Side-chain changes in a nanobody designed against retron Ec67 protein ORFi

The starting design is a 119-residue nanobody modelled against strands and neighboring loops of protein ORFi from the Escherichia coli retron Ec67. All structures and binding outcomes described here are computational predictions rather than measurements made in a laboratory.

Target sequence: MSTSKYPSEIKINPNKGGKAAIERLVEAYGFTTRQALADHLEVSKSTLANRYLRDTFPADWIIQCALETGTSLKWLTTGQGLKQSSLTVATEELPKFRLTAGKMIEDGSYVFDSSFLPANLSSPIVIQDGLVTYICDQKFSEVLDGHWLINIDGTYSIRKITKLPKGMIKITTTENSFECAFSDIEVVACIRSTIVSN

Starting nanobody sequence: EVQLVESGGGVVQPGGSLRLSCAASGFTLEDYNLYWYRQAAGIERELIASIYSPSLILYVDSVKGRFTISRDNSENTMYLQMNSLRAEDTGLYYCATRPRPSGRGPGVWGQGTLVTVSS

Predicted starting complex, target first:
């Protein structure tokens, strides 16, 4: 009994698409002329001109360009897809922690699409507290009213802080609140995004 | 060239102390998250201590209260002070870094320094 067929295939025609591919190579290297491309590739003007004129697919030059510049192999080959494999979709890998019973436990990392993240993160971390995920920044200029990752005598928690006169603060949880001096706590990070799983 | 070099490993009796050093070259430690790992024979590396900020320094339970991770940005060096050493602390100790924000460039690993706790 025969096995499953290959569901898709890619076929490159060595005698077609060379002109367009050479134009993409010029663009990918940031050159303005085909002569600059020929100089970089260390090929003669006639070699490049012949491949261009005859539409000969320059697989060797595409491989070199992809390796040197990081330009998408698919884009160089076909003209389709993103020019840079990650140019418009940069990712960020952020350290992740579980917050359980006042303890911060290392739990690997999250990789995010950069466009999902708040702007201007300097020292970001991710905190999983039950069904809530927080994106936090450990760098902040001042503590304003809002939600913060704090440490009180070795116990970590995410709390709402309200500033009060004379260096006092009010710390609010879902069940209670209390007042203390600001110097009684250590502020670890500001909360920049909250993601709730229902 | 970018590298981390550990030193300070050796043989020590139970209850003794060692201070491991990890010097960075080719980059500035101040911009990185800092880690110490250990590896006992036949076991995968275990994260034991980390610095994410002056306000977020974490330890696994088995070393908490006995080990202290620190950094000295002026010497571009991180340290692991190990006190009250036990036989189960024997292993190869590695320092490691990851840039901030994470995901920008590769982490850097040291080659390891051997710590042996035996009488």
């Amino acid at each position: 009994m025969s096995t499953s067929k290959y569901p898709s295939e890619i076929k490159i025609n060595p005698n077609k698409g060379g002109k367009a591919a050479i134009e993409r190579l010029v663009e990918a290297y940031g050159f303005t002329t085909r002569q600059a491309l020929a100089d970089h590739l260390e090929v003669s003007k006639s070699t490049l001109a012949n491949r261009y004129l005859r539409d000969t697919f320059p697989a060797d030059w595409i491989i070199q360009c992809a390796l040197e510049t990081g330009t998408s192999l698919k884009w160089l080959t076909t003209g389709q897809g993103l020019k840079q494999s990650s140019l418009t979709v940069a990712t960020e890998e952020l350290p992740k922690f579980r917050l359980t019973a006042g303890k911060m436990i290392e739990d690997g990392s999250y990789v995010f699409d950069s466009s999902f993240l708040p702007a201007n993160l300097s020292s970001p971390i991710v905190i999983q507290d039950g069904l809530v995920t927080y994106i936090c920044d450990q760098k902040f200029s001042e503590v304003l009213d809002g939600h913060w990752l704090i440490n009180i005598d070795g116990t970590y928690s995410i709390r709402k802080i309200t500033k009060l006169p004379k260096g006092m603060i009010k710390i609010t949880t879902t069940e209670n609140s209390f007042e203390c001096a600001f110097s009684d706590i250590e502020v670890v990070a500001c909360i920049r995004s909250t993601i709730v799983s229902n | 060239e970018v590298q981390l070099v550990e030193s300070g490993g050796g043989v020590v009796q139970p209850g003794g102390s060692l201070r491991l050093s990890c010097a960075a070259s080719g980059f500035t430690l101040e911009d990185y998250n800092l880690y110490w790992y250990r590896q006992a024979a036949g076991i995968e590396r275990e994260l034991i201590a980390s610095i994410y900020s002056p306000s977020l320094i974490l330890y696994v339970d088995s070393v908490k209260g006995r080990f202290t991770i620190s950094r000295d940005n002026s010497e571009n060096t991180m340290y692991l002070q190990m006190n009250s050493l036990r036989a189960e602390d024997t292993g190869l100790y590695y320092c490691a870094t990851r840039p901030r924000p994470s995901g920008r460039g590769p982490g850097v690993w040291g080659q390891g320094t051997l710590v042996t706790v035996s009488s």

Residues are numbered sequentially along each chain, without an antibody numbering scheme. In the binder's CDR2, Tyr52, Leu56 and Leu58 cover a largely hydrophobic patch made of target Pro95, Phe97, Met104 and Tyr156. Around it, binder Ser50, Ser53 and Ser55 hydrogen-bond to target Glu106, Gln138 and Glu186, respectively. CDR3 meets target Glu93 through Arg98 and Ser102. Each step alters the parent sequence, meaning the best design so far, and is compared with it.

Step 1, P54K+S55Y+L58E, is strongly disfavored by the calculation. In the parent, binder Ser55 bonds to target Glu186, and Leu58 lies against target Phe97, Met104 and Glu106. The variant has no reliable placement, but a carboxylate at 58 plausibly suits neither the hydrophobic patch nor its acidic neighbor.

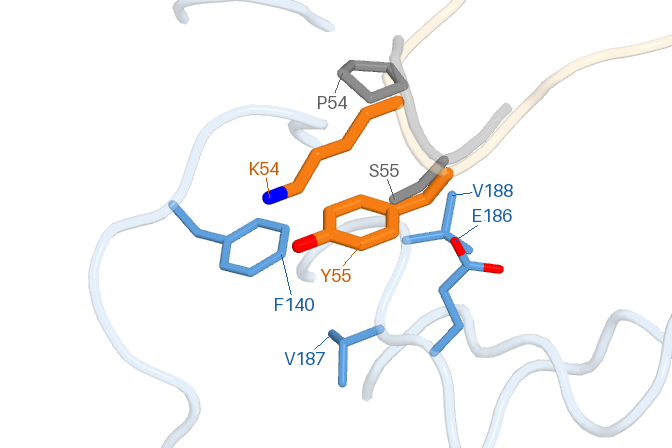
S55Y and P54K near target Phe140, Glu186 and Val188, with old side chains gray, new ones orange and target residues blue. Dashes in these pictures mark polar contacts in a single prediction; the text goes by what most predictions agree on, which may be fewer bonds.

In step 2, S50H+P54N+L58Y, computed binding drops sharply. The model cannot place this binder with confidence. Rings replacing binder Ser50 and Leu58 may crowd target Glu106, which both contact, although the individual effects are unresolved.

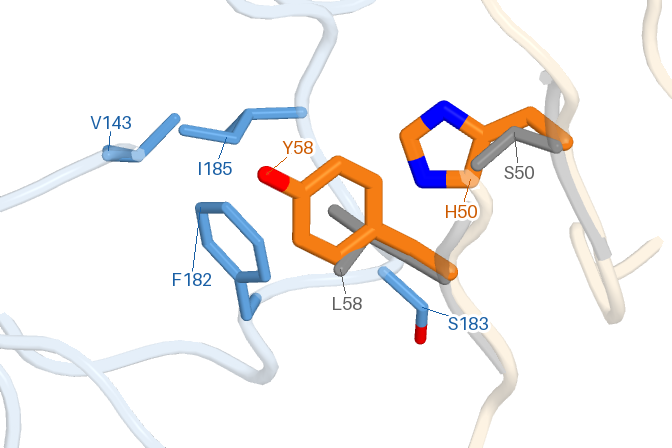
L58Y and S50H, with the old binder overlaid on the new pose, near target Val143, Phe182 and Ile185.

Step 3 makes S102G, and predicted affinity is slightly higher. Binder Ser102 bonds to the backbone of target Glu93, whereas glycine bonds through its own backbone to target Glu92. The pose shifts, perhaps through added flexibility, so that binder Leu56 reaches target Val188, Leu58 reaches target Tyr156, and Asp61 pairs with target Lys103. The change is kept.

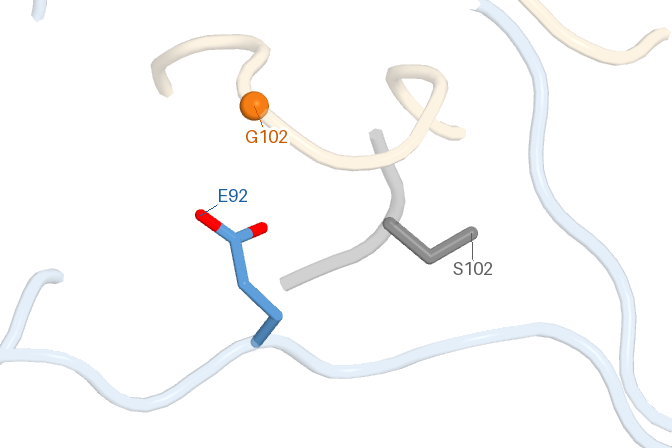
S102G beside target Glu92, with the old binder overlaid on the new pose.

With S50Y+L56I+R104F in step 4, computed binding goes down. Binder Tyr50 retains the bond to target Glu106 and adds Phe97, Ile56 trades target Tyr156 for Gln138, and Phe104 finds target Glu68 and Thr69. The binder moves, however, and its Tyr52, Ser53 and Ser55 each lose some packing, which may outweigh these gains.

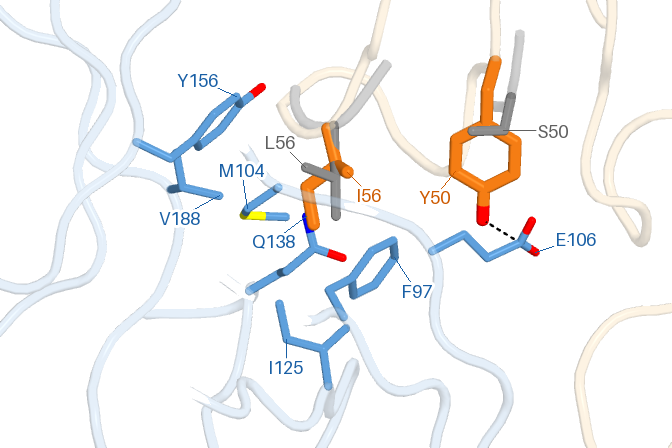
L56I and S50Y among target Phe97, Met104, Glu106 and Tyr156.

Step 5, N33Y+L58H+P101T, leaves predicted affinity about the same. Binder Asn33 only grazes target Pro95, while Tyr33 rests on it and bonds to the backbone of target Ser123 and Pro124. Binder His58 gives up target Tyr156 but bonds to the Met104 backbone, and Thr101 exchanges target Leu94 and Pro95 for Ser122. Gains and losses may cancel in the shifted pose, and the parent stands.

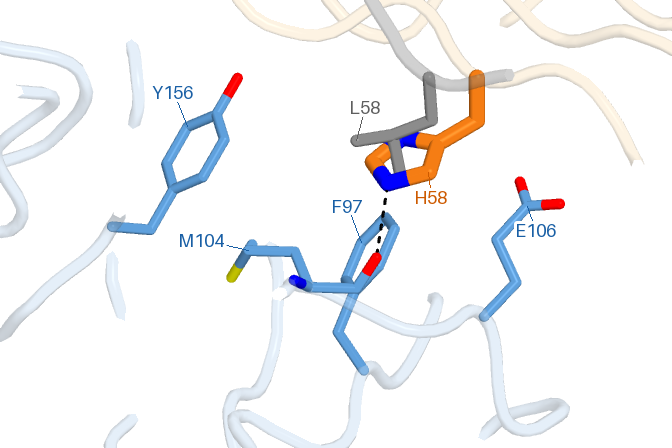
L58H with target Phe97, Met104, Glu106 and Tyr156.

Step 6 takes P101T alone, and the calculation favors it. Binder Pro101 sits against target Leu94, Pro95 and Pro124, whereas threonine only brushes Glu92, Ser122 and Pro124. Binder Arg100 gains target Ser123, but several contacts acquired in step 3 disappear, so contacts do not readily explain the improvement. Thr101 joins the parent sequence.

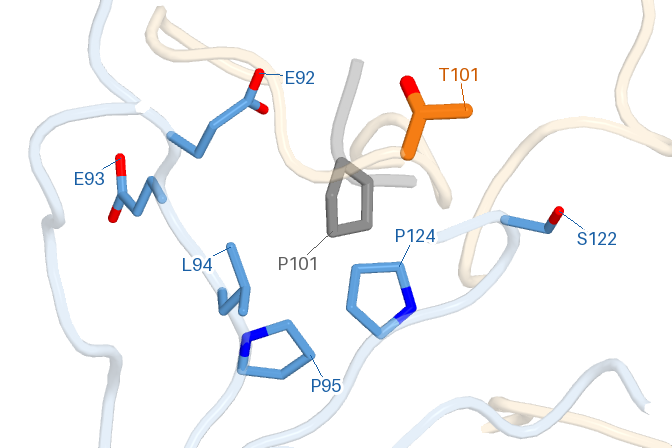
P101T with target Leu94, Pro95, Ser122 and Pro124.

For Y52M+L58Q+G102K in step 7, predicted affinity is far lower. No dependable pose emerges. Binder Tyr52 and Leu58 both cover target Phe97 in the parent, so removing the ring from one and making the other polar could undo the center of the interface.

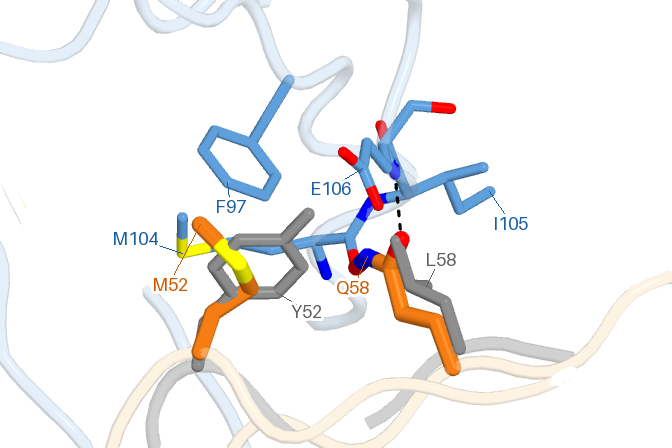
L58Q and Y52M, with the old binder overlaid on the new pose, near target Phe97, Met104 and Glu106.

Step 8, Y52L+R100N, sends computed binding steeply down, again leaving the placement uncertain. Leucine cannot supply the ring of binder Tyr52 or its hydrogen bond to target Glu106. Together with step 7, this suggests that the tyrosine matters, though replacing binder Arg100, which touches target Ser123, may contribute.

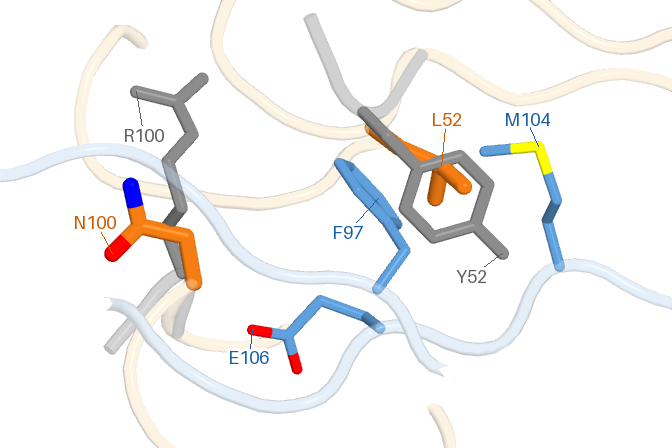
Y52L and R100N, with the old binder overlaid on the new pose, near target Phe97, Met104 and Glu106.

In step 9, G102K+R104K is disfavored by the calculation. Both binder positions go from marginal to closer contact, Lys102 with target Glu92 and Leu121, and Lys104 with target Thr88 and Val89. The cost may lie elsewhere, as binder Arg98 loses its salt bridge to target Glu93 and Tyr52 its bond to target Glu106.

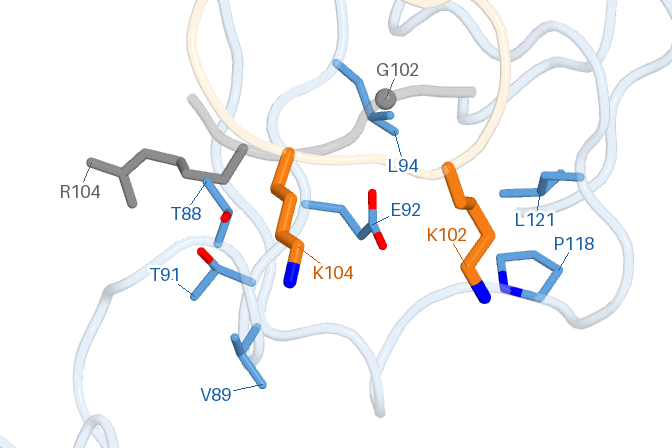
R104K and G102K with target Thr88, Val89, Glu92 and Leu121.

Step 10 isolates S55Y, and computed binding is essentially unchanged. Like serine, binder Tyr55 lies against target Glu186 and Val188, though without the hydrogen bond. The change is not kept, but its tolerance suggests that the other changes drive the loss in step 1.

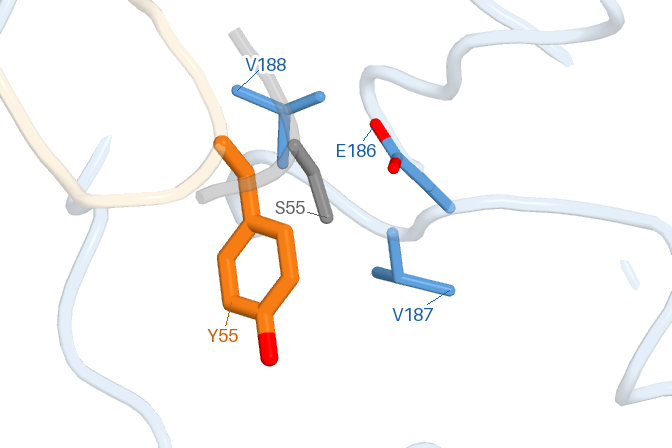
S55Y beside target Glu186, Val187 and Val188.

Step 11 introduces N33Y+S55R, and predicted affinity is higher. Binder Tyr33 reaches further than asparagine, settling on target Pro95 and bonding to Ser123 and the backbone of Ser123 and Pro124. Binder Arg55 keeps contact with target Glu186 and Val188, swapping serine's bond to Glu186 for one to the Val187 backbone. Its positive charge may also suit the nearby carboxylate. Both changes are carried forward, with the credit undivided.

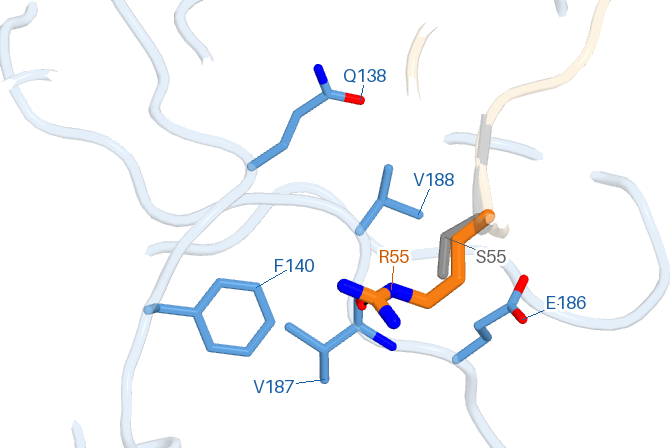
S55R with target Gln138, Glu186, Val187 and Val188.

Step 12, Y33F+R55V+R100L, lowers computed binding. Binder Phe33 still touches target Pro95 but lacks the hydroxyl for hydrogen bonding. Val55 loses the bond to target Val187, and Leu100 the bond to target Ser123. Taken together, these sites appear to need more than hydrophobic contact.

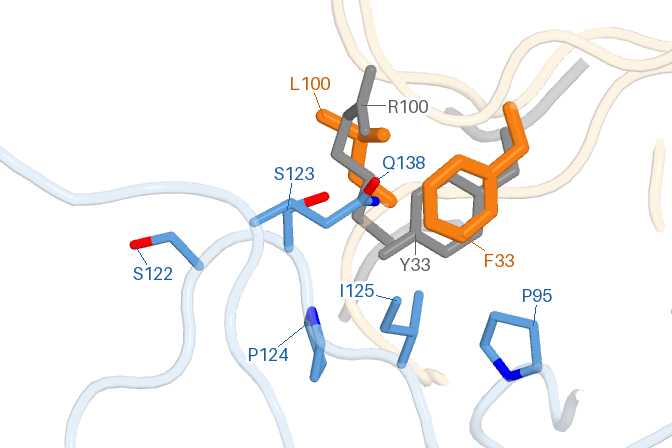
Y33F and R100L with target Pro95, Ser123 and Pro124.

In step 13, Y32H+L58F+R100K is slightly favored by the calculation. Binder Phe58 meets target Phe97, Met104 and Glu106 just as leucine does, perhaps covering them more fully with its ring. Binder Lys100 stays against target Ser123 without arginine's hydrogen bond, and position 32 has no stable contact before or after. All three changes enter the parent sequence.

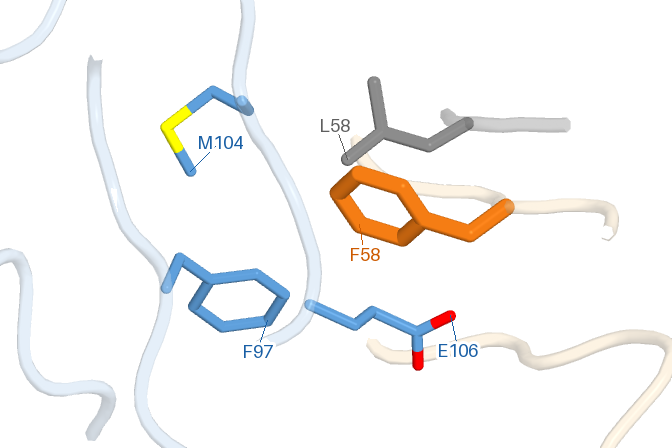
L58F against target Phe97, Met104 and Glu106.

With Y33S+S50R+L56V in step 14, predicted affinity is much lower. The pose is too uncertain for new contacts to be read. Plausibly, binder Ser33 is too short to reach the target backbone, Val56 covers less hydrophobic surface, and Arg50 is too bulky despite a charge that complements target Glu106.

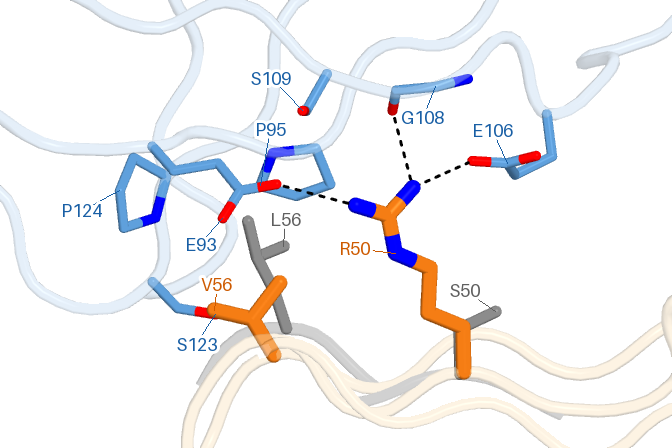
L56V and S50R, with the old binder overlaid on the new pose, near target Glu93, Pro95 and Glu106.

Step 15 makes P54E+R55N+G107D, and computed binding goes down. Binder Asn55 bonds to target Glu186 but gives up arginine's contacts with Val188 and the Val187 backbone. Binder positions 54 and 107 have no lasting target contact in either form, which makes position 55 the likelier cause.

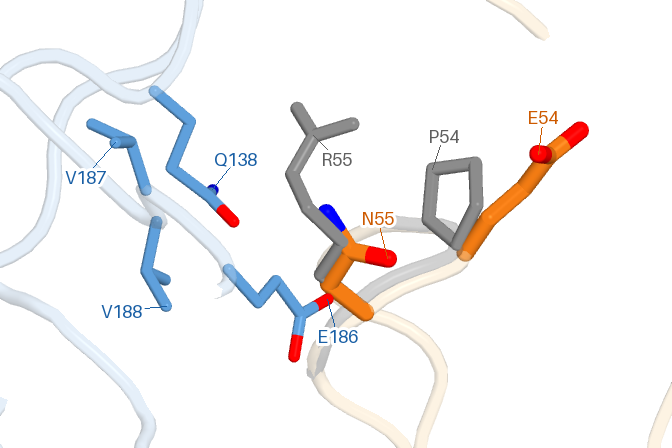
R55N and P54E with target Glu186, Val187 and Val188.

Step 16, R55A+F58L+K100Y, is disfavored by the calculation. Binder Ala55 loses the bond to target Val187, and Leu58 here misses target Met104. Binder Tyr100 adds contact with target Ser122, but Tyr33 loses its bond to the target Ser123 backbone. Any of these losses could contribute.

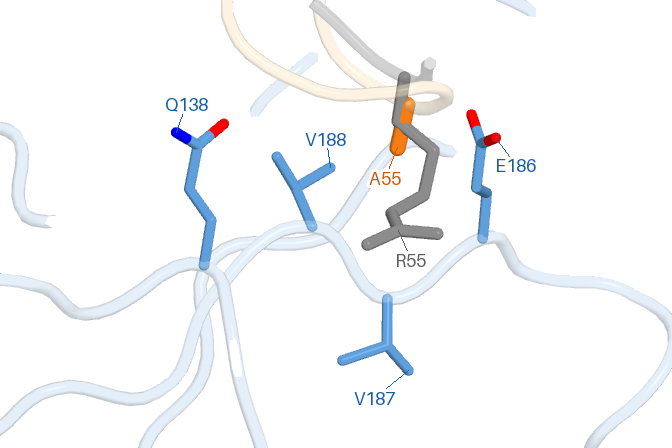
R55A with target Gln138, Glu186, Val187 and Val188.

For R55N+K100P in step 17, predicted affinity is lower. Binder Asn55 bonds to target Glu186 and, through its backbone, Tyr156, but the Val187 bond is missing again. Binder Pro100 only skims the target loop around Ser123, where lysine makes firmer contact. A long side chain may help at either position.

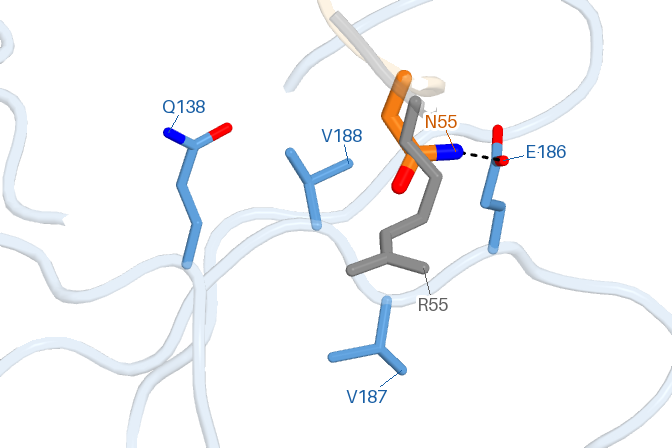
R55N with target Gln138, Glu186, Val187 and Val188.

In step 18, P54E+P106V+G107D, computed binding rises slightly. None of these binder positions holds a target contact before or after, so the effect is presumably indirect. Binder Arg98 gains contact with target Pro95 and a bond to the Glu93 backbone, and Tyr33 bonds to target Gln138. The changes are kept. Since P54E and G107D also occur in step 15, R55N looks more responsible for that decline.

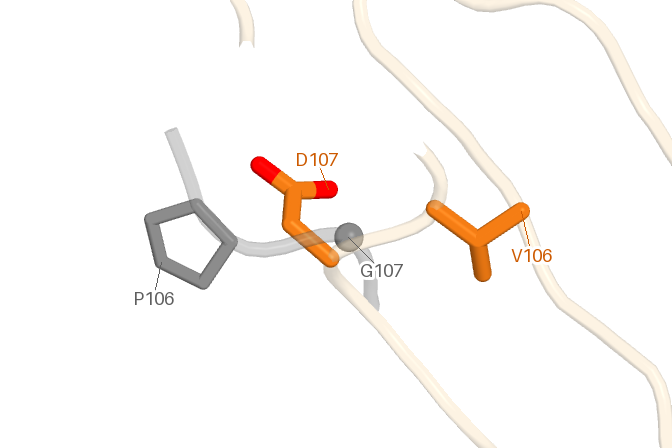
P106V and G107D, with the old binder overlaid on the new pose and no target residue near enough to draw.

The best design is that of step 18, carrying Y32H+N33Y+P54E+S55R+L58F+R100K+P101T+S102G+P106V+G107D. The calculation strongly favors it over the start and models its interface with confidence.

Final nanobody sequence: EVQLVESGGGVVQPGGSLRLSCAASGFTLEDHYLYWYRQAAGIERELIASIYSERLIFYVDSVKGRFTISRDNSENTMYLQMNSLRAEDTGLYYCATRPKTGGRGVDVWGQGTLVTVSS

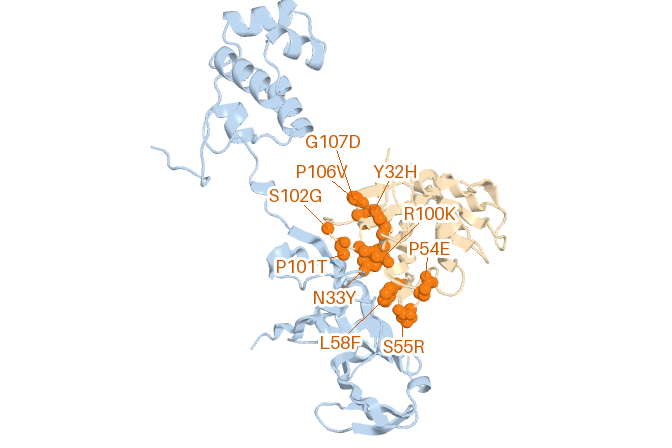
The final complex, with the target pale blue, the binder pale orange and side chains that differ from the start as orange spheres.

Against this target, the predictions favor a hydrophobic center surrounded by hydrogen bonds. Binder Tyr52, Leu56 and phenylalanine or leucine at 58 cover target Pro95, Phe97, Met104 and Tyr156, while small serines at 50 and 53 bond to target Glu106 and Gln138. At the edges, the preferred side chains reach the target's backbone: tyrosine at binder 33 for Ser123 and Pro124, and arginine at binder 55 for Val187. In CDR3, the favored arrangement has Arg98 paired with target Glu93, lysine or arginine at 100 beside target Ser123, threonine at 101 and glycine at 102.

The predictions argue against replacing binder Tyr52, enlarging Ser50, placing glutamate or glutamine at 58, putting lysines at both 102 and 104, or removing the hydrogen-bonding reach of Tyr33 and Arg55. These cautions come from combined changes, so they are less certain for any one position than the individually tested preferences at 101 and 102.